# A nanobody against an Amycolatopsis thermoflava helix-turn-helix protein

The target is a helix-turn-helix protein from Amycolatopsis thermoflava, possibly just one domain of it: MTESRRSASPATCAELARRIRNGRKDLGLTAEQLAHRADVTVRYVQAMEAQDIKNPGLQNLLQLAAALQLNSGDFLRDLPPAELG

The starting binder is a nanobody (VHH): QVQLVESGGGLVRPGGSLRLSCAASGSILSFLSMGWYRQAPGKQRELVARITKDGRIRYADSVKGRFTISRDNAKNAVYLQMNSLKPEDTAVYYCNALGGDIILDDYWGQGTQVTVSS

A model of the two together, with the target as the first chain:
């Protein structure tokens, strides 16, 4: 099993996109401002919201959660389980 | 140097009400958003309510219908009206403001204790 070949399900990508978009809007942030706070590129935030990042790295998710003022556990809670096979 | 000062905490019986206030000093900048967080002993800090400059509001599910957030943009102040208080609302309440300048930093108050007890 290799870790680099797995992709998050479409449902997980959609839910992460929703959490990121709503989280930044609840803070009054643009995508550019969120990217600056999270120390990621604006392209990365835009790609996450467009559901184009199929296997986001753990560190980037943790940085986004912190910039959104979210507990990391809450940010990830109840995401659709992986589909194996 | 921006400082946030909370007031209005205290001891109240279940079912009672309190009104928290938070005002920024040392700056005339408008904040992108302001809000209240709370932390009970042994628990992680959690969002209670948040309001943006243009009036978008988010409440934690546990306080919807009981708490009301408002802000006065001219005074750089945010308020939390807390009605129908329950023992589980007992916590230190922190004011937070998100800067609208190039820094984009969070500003946190020192916290005010709210205790709901018979």
């Amino acid at each position: 099993m290799t870790e680099s070949r797995r992709s998050a399900s479409p449902a997980t990508c959609a839910e992460l996109a929703r959490r990121i978009r709503n989280g930044r809007k609840d803070l009054g942030l643009t995508a550019e401002q969120l990217a600056h706070r999270a120390d990621v590129t604006v392209r990365y935030v835009q790609a996450m919201e467009a559901q184009d990042i199929k296997n986001p790295g753990l560190q980037n998710l943790l940085q986004l959660a912190a910039a959104l003022q979210l507990n990391s556990g809450d940010f990830l809670r109840d995401l659709p389980p992986a589909e194996l096979g | 140097q921006v400082q946030l000062v909370e007031s209005g905490g205290g001891l109240v019986r279940p079912g009672g009400s309190l009104r928290l206030s938070c005002a920024a000093s040392g700056s005339i900048l408008s904040f992108l958003s302001m809000g209240w967080y709370r932390q009970a002993p042994g628990k992680q800090r959690e969002l209670v309510a948040r309001i943006t400059k243009d009036g978008r509001i988010r409440y934690a599910d546990s306080v919807k219908g009981r708490f009301t957030i408002s802000r006065d943009n001219a005074k750089n102040a945010v308020y939390l009206q807390m009605n129908s208080l329950k023992p589980e609302d007992t916590a230190v309440y922190y004011c937070n403001a998100l800067g609208g300048d190039i820094i984009l930093d969070d500003y946190w108050g020192q916290g005010t204790q709210v205790t709901v007890s018979s």

Numbering is sequential along each chain, with no antibody scheme applied. All structures and binding effects here are computed, and none is measured.

The site spans two target helices, the turn between them and a separate loop carrying Q69 and N71. Target L27 and L29 form a hydrophobic patch, with D26 on one side and Q33, H36 and R37 on the other. Binder S33, R50 and L98 lie against L27, and S33 also hydrogen-bonds to its backbone. Binder R56 and R58 form salt bridges with target D26, and binder D106 forms one with target R37. Target Q69 takes hydrogen bonds from binder Y37, R50 and D106, and target N71 from binder Q44.

Each candidate is made from the parent, the best design so far, and compared with it. Edits always refer to the binder.

## The leucine patch and the CDR2 edge

The first candidate is L32F/L98Q, and its predicted affinity is far lower. In the parent, L32 in CDR1 only grazes target L27, G28, L29 and Q33, while L98 in CDR3 rests on L27 and L29. The candidate has no reliable pose, so its contacts cannot be read. A polar amide seems a poor partner for two leucines, but the larger ring at 32 could also be responsible.

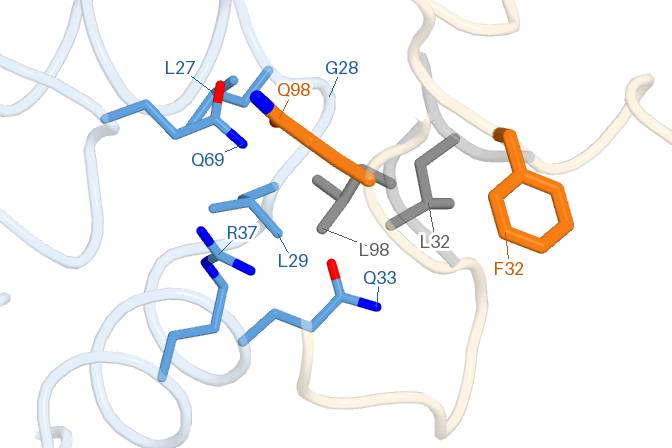
L32F/L98Q overlaid on the parent's pose near target L27, G28 and L29, with old side chains gray, new ones orange and target residues blue. In every panel, a dashed line is a polar contact in that particular model; only those that persist from model to model count as bonds in the text.

R56Y/L98Y is predicted to impair binding severely. R56, in CDR2, lies along target K25 and D26 and pairs with the D26 carboxylate. Tyrosine cannot make that salt bridge, and a second tyrosine at 98 may crowd the leucine patch. No convincing complex emerges to separate the two effects.

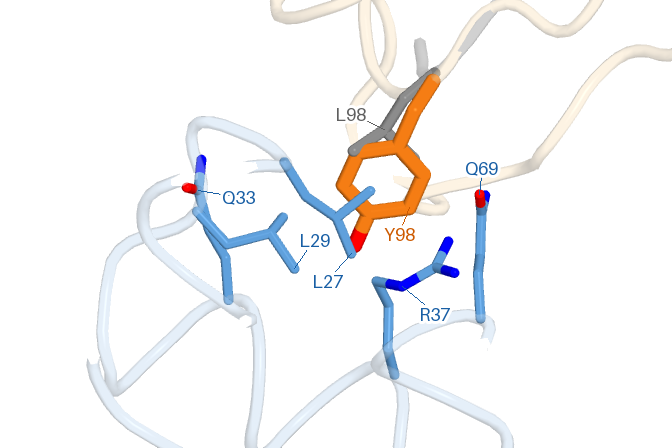
L98Y laid onto the parent's pose beside target L27, L29 and R37.

With T52E/L104W, predicted affinity is about unchanged. The nanobody, however, docks differently. T52 in CDR2 used to skim target residues K25 to G28, whereas E52 forms a salt bridge with target R18. L104 in CDR3 lay on target Q33 and made a backbone hydrogen bond to R37, whereas W104 sits on A17 and R18 and bonds to the E49 backbone. The tie therefore says little about either edit at the original site, and the parent stays.

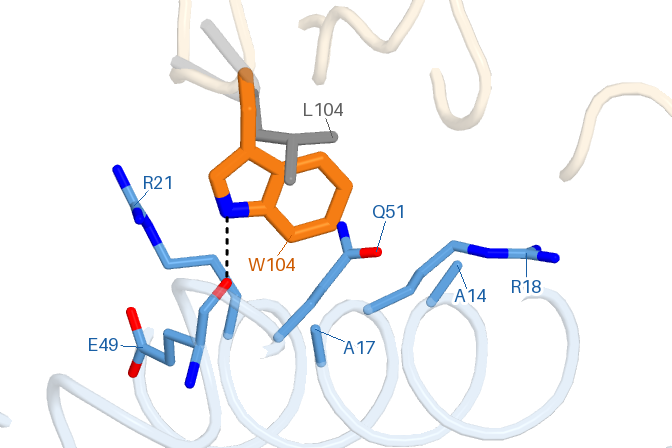
L104W near target A17, R18 and E49, with the parent laid onto the new pose.

T52K alone makes predicted affinity fall sharply. The threonine's light touch on target K25 to G28 gives way to an uncertain pose. Lysine adds length and positive charge near target K25 and the binder's own arginines, so crowding or repulsion is plausible. Even a position with little contact can be sensitive.

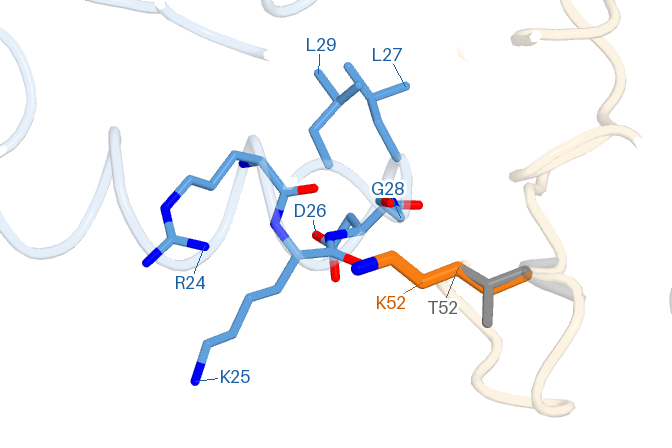
T52K superposed on the parent's pose beside target K25, D26, L27 and G28.

For R50S/R56I, predicted affinity is much lower. In CDR2, R50 covers target L27 and hydrogen-bonds to Q69, while R56 pairs with D26. Serine probably lacks the reach for the first job, and isoleucine lacks the charge for the second. The model cannot place this candidate with confidence.

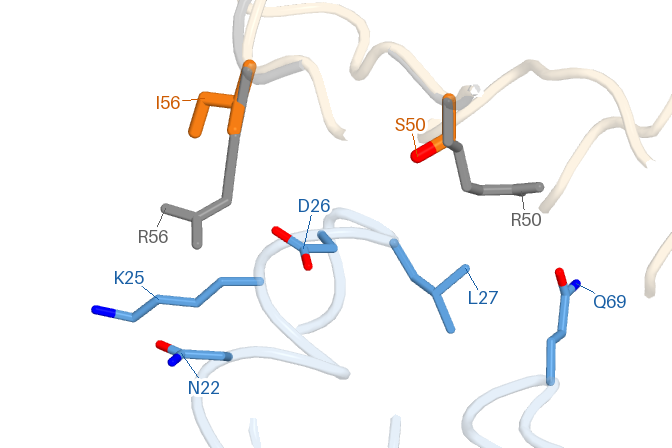
R50S/R56I on the parent's pose, with target D26, L27 and Q69.

Predicted affinity also falls steeply with T52Q/N96H. Both original residues are marginal contacts, T52 near target D26 and N96, in CDR3, near Q69. Both replacements are larger and may not fit, although there is no dependable pose to check. The starting design remains the parent.

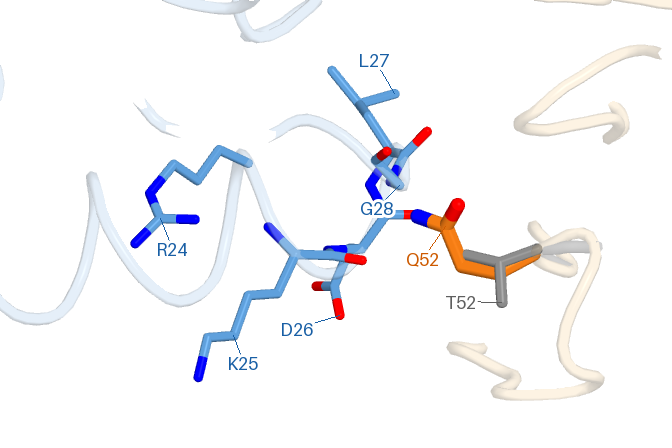
T52Q overlaid on the parent's pose near target K25, D26 and L27.

## CDR1 and the Q33–R37 helix

L32S/N96H is predicted to impair binding, though less drastically. Serine removes most of the side chain that brushed the target's G28 turn, and histidine again replaces the asparagine near target Q69. The docking is unresolved. Both candidates carrying N96H lose ground, which makes it suspect, but neither isolates it.

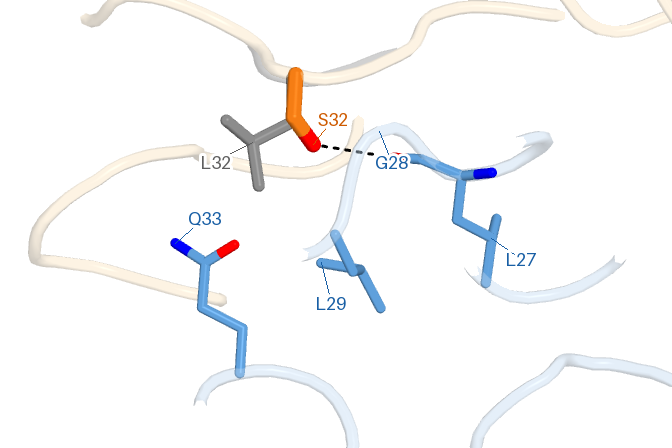
L32S beside target L27, G28, L29 and Q33.

The candidate L98G/L104D has far lower predicted affinity. Glycine leaves nothing to cover target L27 and L29, and aspartate replaces the leucine on target Q33 with a charge close to the binder's own D106. Lost hydrophobic cover and a more flexible CDR3 could both contribute, but no trustworthy pose confirms this.

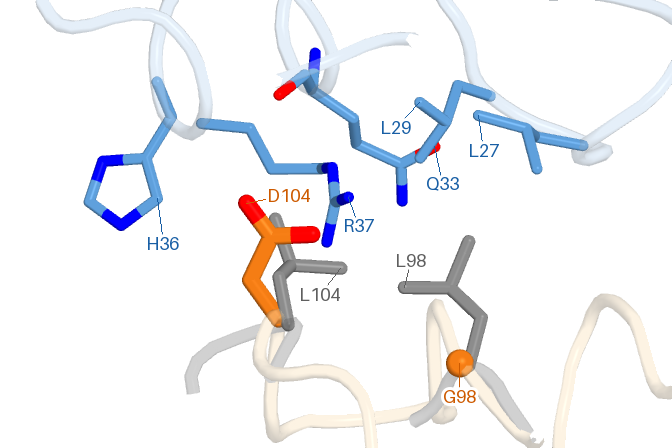
L98G/L104D placed on the parent's pose, with target L27, L29, Q33 and R37.

Combining R56Y/L104W brings a large fall in predicted affinity. The salt bridge from 56 to target D26 is no longer possible, and a bulky indole replaces the leucine on target Q33. This time tryptophan comes with no credible docking, old or new, so the earlier alternative pose may have depended on E52 or R56.

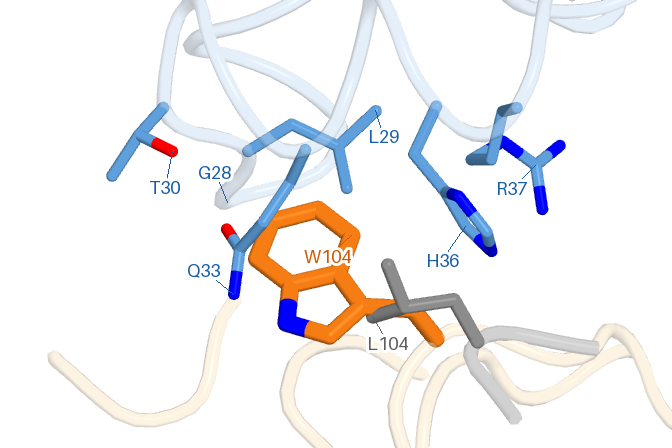
L104W overlaid on the parent's pose near target Q33, H36 and R37.

L32Q/D106E is predicted to impair binding badly. D106, in CDR3, links target R37 and Q69. Glutamate keeps the charge but extends it by one carbon, which may misplace it between those partners. The glutamine near the target's G28 turn could equally be at fault, and the pose is too uncertain to decide.

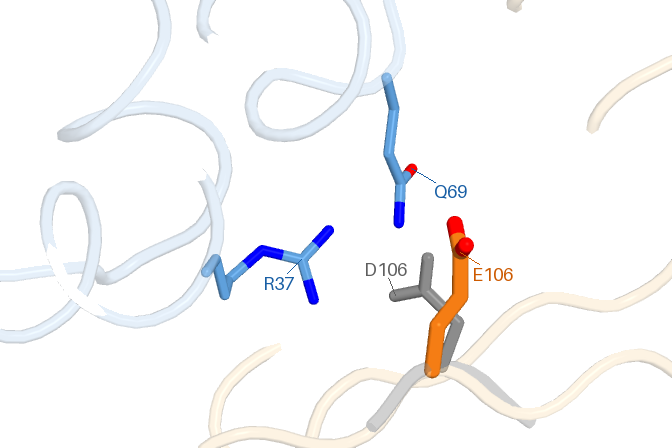
D106E laid onto the parent's pose beside target R37 and Q69.

With L32N/I102R, predicted affinity is again far lower. I102, in CDR3, only just reaches target H36, and arginine there would bring positive charge toward a helix already carrying R37. Asparagine also makes position 32 polar. Either could explain why the complex no longer models reliably.

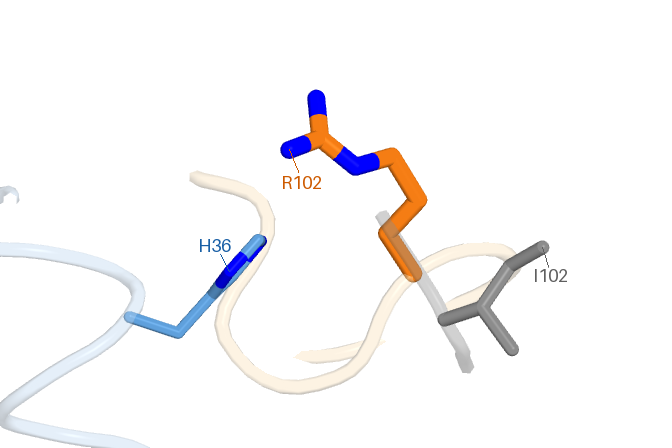
I102R superposed on the parent's pose next to target H36.

Predicted affinity falls for R56G/L104Y. Glycine strips away the side chain that meets target K25 and D26, while tyrosine puts a ring where leucine met Q33. No firm pose results, and the contacts do not explain why this loss is milder than that of R56Y/L104W. The parent is still the starting design.

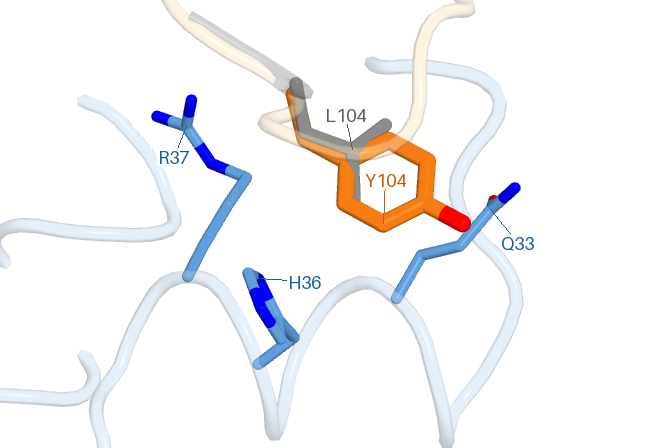
L104Y with target Q33, H36 and R37.

## CDR3 and the G28 turn

L98V/I102V is predicted to improve binding. Where L98 pressed on target L27 and L29, V98 makes only light contact with these and with R37 and Q69. V102 gives up the faint contact with target H36. The gain thus does not come from more packing at the edited positions. Perhaps a compact, β-branched residue at 98 lets CDR3 settle better while staying nonpolar, which glutamine, tyrosine and glycine would not achieve. This candidate becomes the parent.

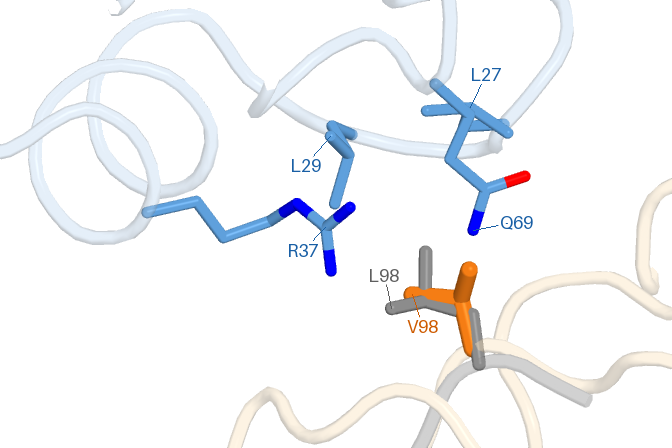
L98V among target L27, L29, R37 and Q69.

The reversion V102I leaves predicted affinity essentially level. Neither residue holds a steady target contact in this background. Because this candidate differs from the start only by L98V, it points to that edit as the source of the preceding gain. The parent keeps V102.

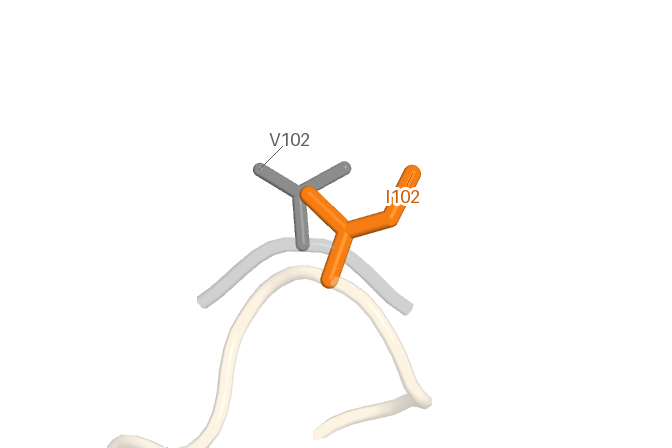
V102I, with no target residue close enough to be drawn.

For L32F/R56K, predicted affinity falls a long way. In the current parent, L32 packs against target G28, where a phenyl ring may be too large. Lysine preserves the charge at 56 but lacks the flat, multidentate guanidinium that arginine offers target D26. Without a secure pose, neither edit can be singled out.

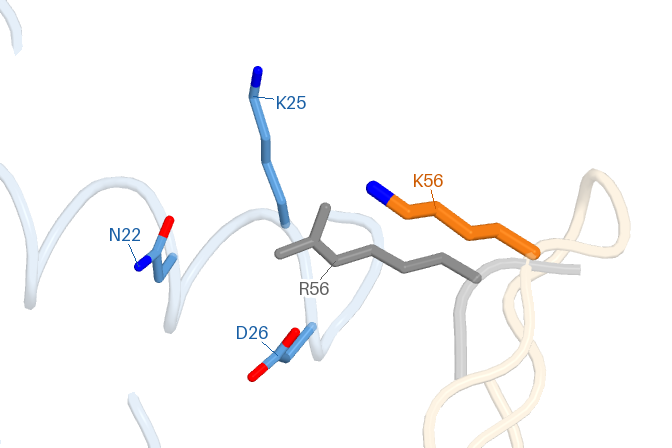
R56K near target N22, K25 and D26.

L32N/V102I gives much lower predicted affinity, and no well-defined complex. Since V102I alone is neutral, L32N is the likely cause. Glycine exposes the backbone of the target's turn at G28, and leucine seems to cover it better than a short amide. A need for medium-sized aliphatic bulk would also fit the earlier candidates with phenylalanine, serine and glutamine here.

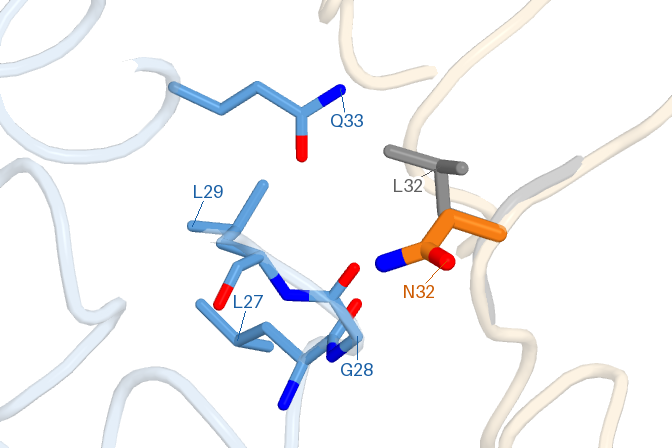
L32N overlaid on the parent's pose beside target L27, G28 and L29.

## Polar contacts at R37, Q69 and D26

With D106N, predicted affinity rises. Asparagine keeps the hydrogen bond to target Q69 but gives up the salt bridge with R37. Elsewhere, binder Q44 gains packing on target N71, and binder R56 gains a hydrogen bond to target N22 while losing its packing on D26. The backbone bond from L104 to target R37 also goes. One reading is that the salt bridge did not repay the cost of stripping water from a carboxylate, though the wider rearrangement may matter too. D106N is carried forward.

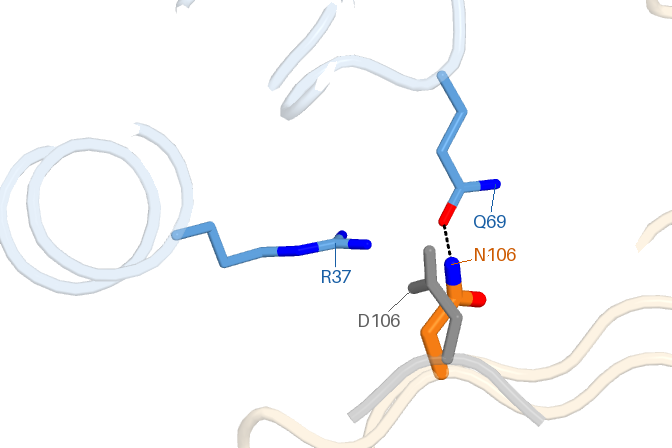
D106N beside target R37 and Q69.

The candidate L104S/N106S has higher predicted affinity than this new parent. L104 lay against target Q33 and H36, whereas S104 both packs on and hydrogen-bonds to Q33, and restores the backbone bond to R37. S106 bonds to target R37 as well as Q69, where asparagine reached only Q69. The backbone of binder D101 gains a bond to target Q33, and R56 trades its N22 bond for renewed packing on D26. Small hydroxyl side chains appear to let CDR3 fit closely against this polar helix, although their separate contributions are unknown. Both serines pass into the parent.

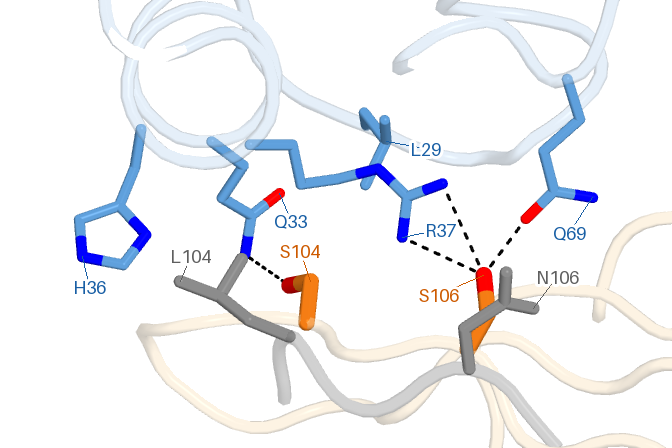
L104S/N106S with target Q33, H36, R37 and Q69.

R56D is predicted to impair binding heavily. It replaces the arginine that lies along target K25 and salt-bridges D26 with a short side chain of the same charge as D26, and the pose becomes indeterminate. Repulsion may contribute, but candidates with tyrosine, isoleucine, glycine or lysine here also fare worse, each with a second edit. The common thread seems to be loss of the arginine itself, so the parent retains it.

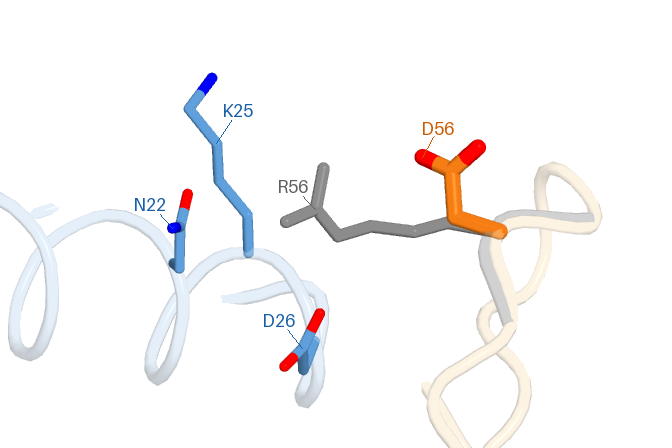
R56D laid onto the parent's pose near target N22, K25 and D26.

## What the target wants

The best design carries L98V/I102V/L104S/D106S, with a confidently modelled interface and far higher predicted affinity than the start: QVQLVESGGGLVRPGGSLRLSCAASGSILSFLSMGWYRQAPGKQRELVARITKDGRIRYADSVKGRFTISRDNAKNAVYLQMNSLKPEDTAVYYCNAVGGDVISDSYWGQGTQVTVSS

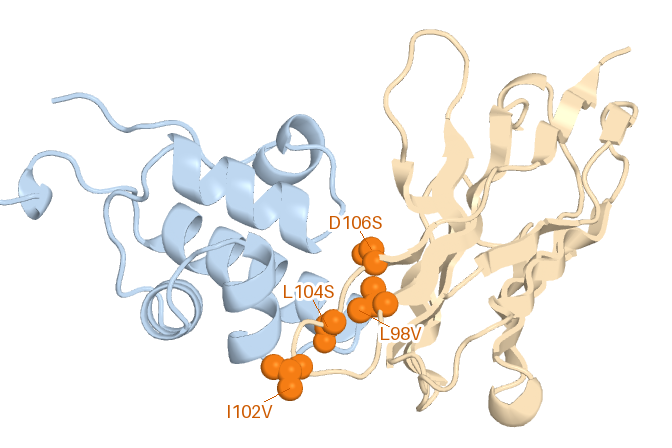
The final complex, with the target pale blue, the binder pale orange and side chains that differ from the start shown as orange spheres.

At target D26, the predictions favor arginine: binder R56 and R58 both form salt bridges, with T52 packed alongside. R58 is never edited, so its importance rests on contacts alone. Around the target's L27–G28 turn, they favor keeping binder L32, S33 and R50, with a compact nonpolar valine at 98. Position 102 accepts valine or isoleucine.

Along target Q33, R37 and Q69, the predictions favor small, neutral hydrogen-bonding residues, with serines at binder 104 and 106, and a salt bridge to R37 is dispensable. Binder Y37 and N96 also bond to target Q69, I103 covers target H36, and framework Q44 and R45 meet target N71.

The modelled results argue against replacing R56, putting lysine at 52 or putting asparagine at 32. More tentatively, because the evidence comes from paired edits, they disfavor other replacements of L32, polar, aromatic or absent side chains at 98, and bulky rings at 104 in this pose.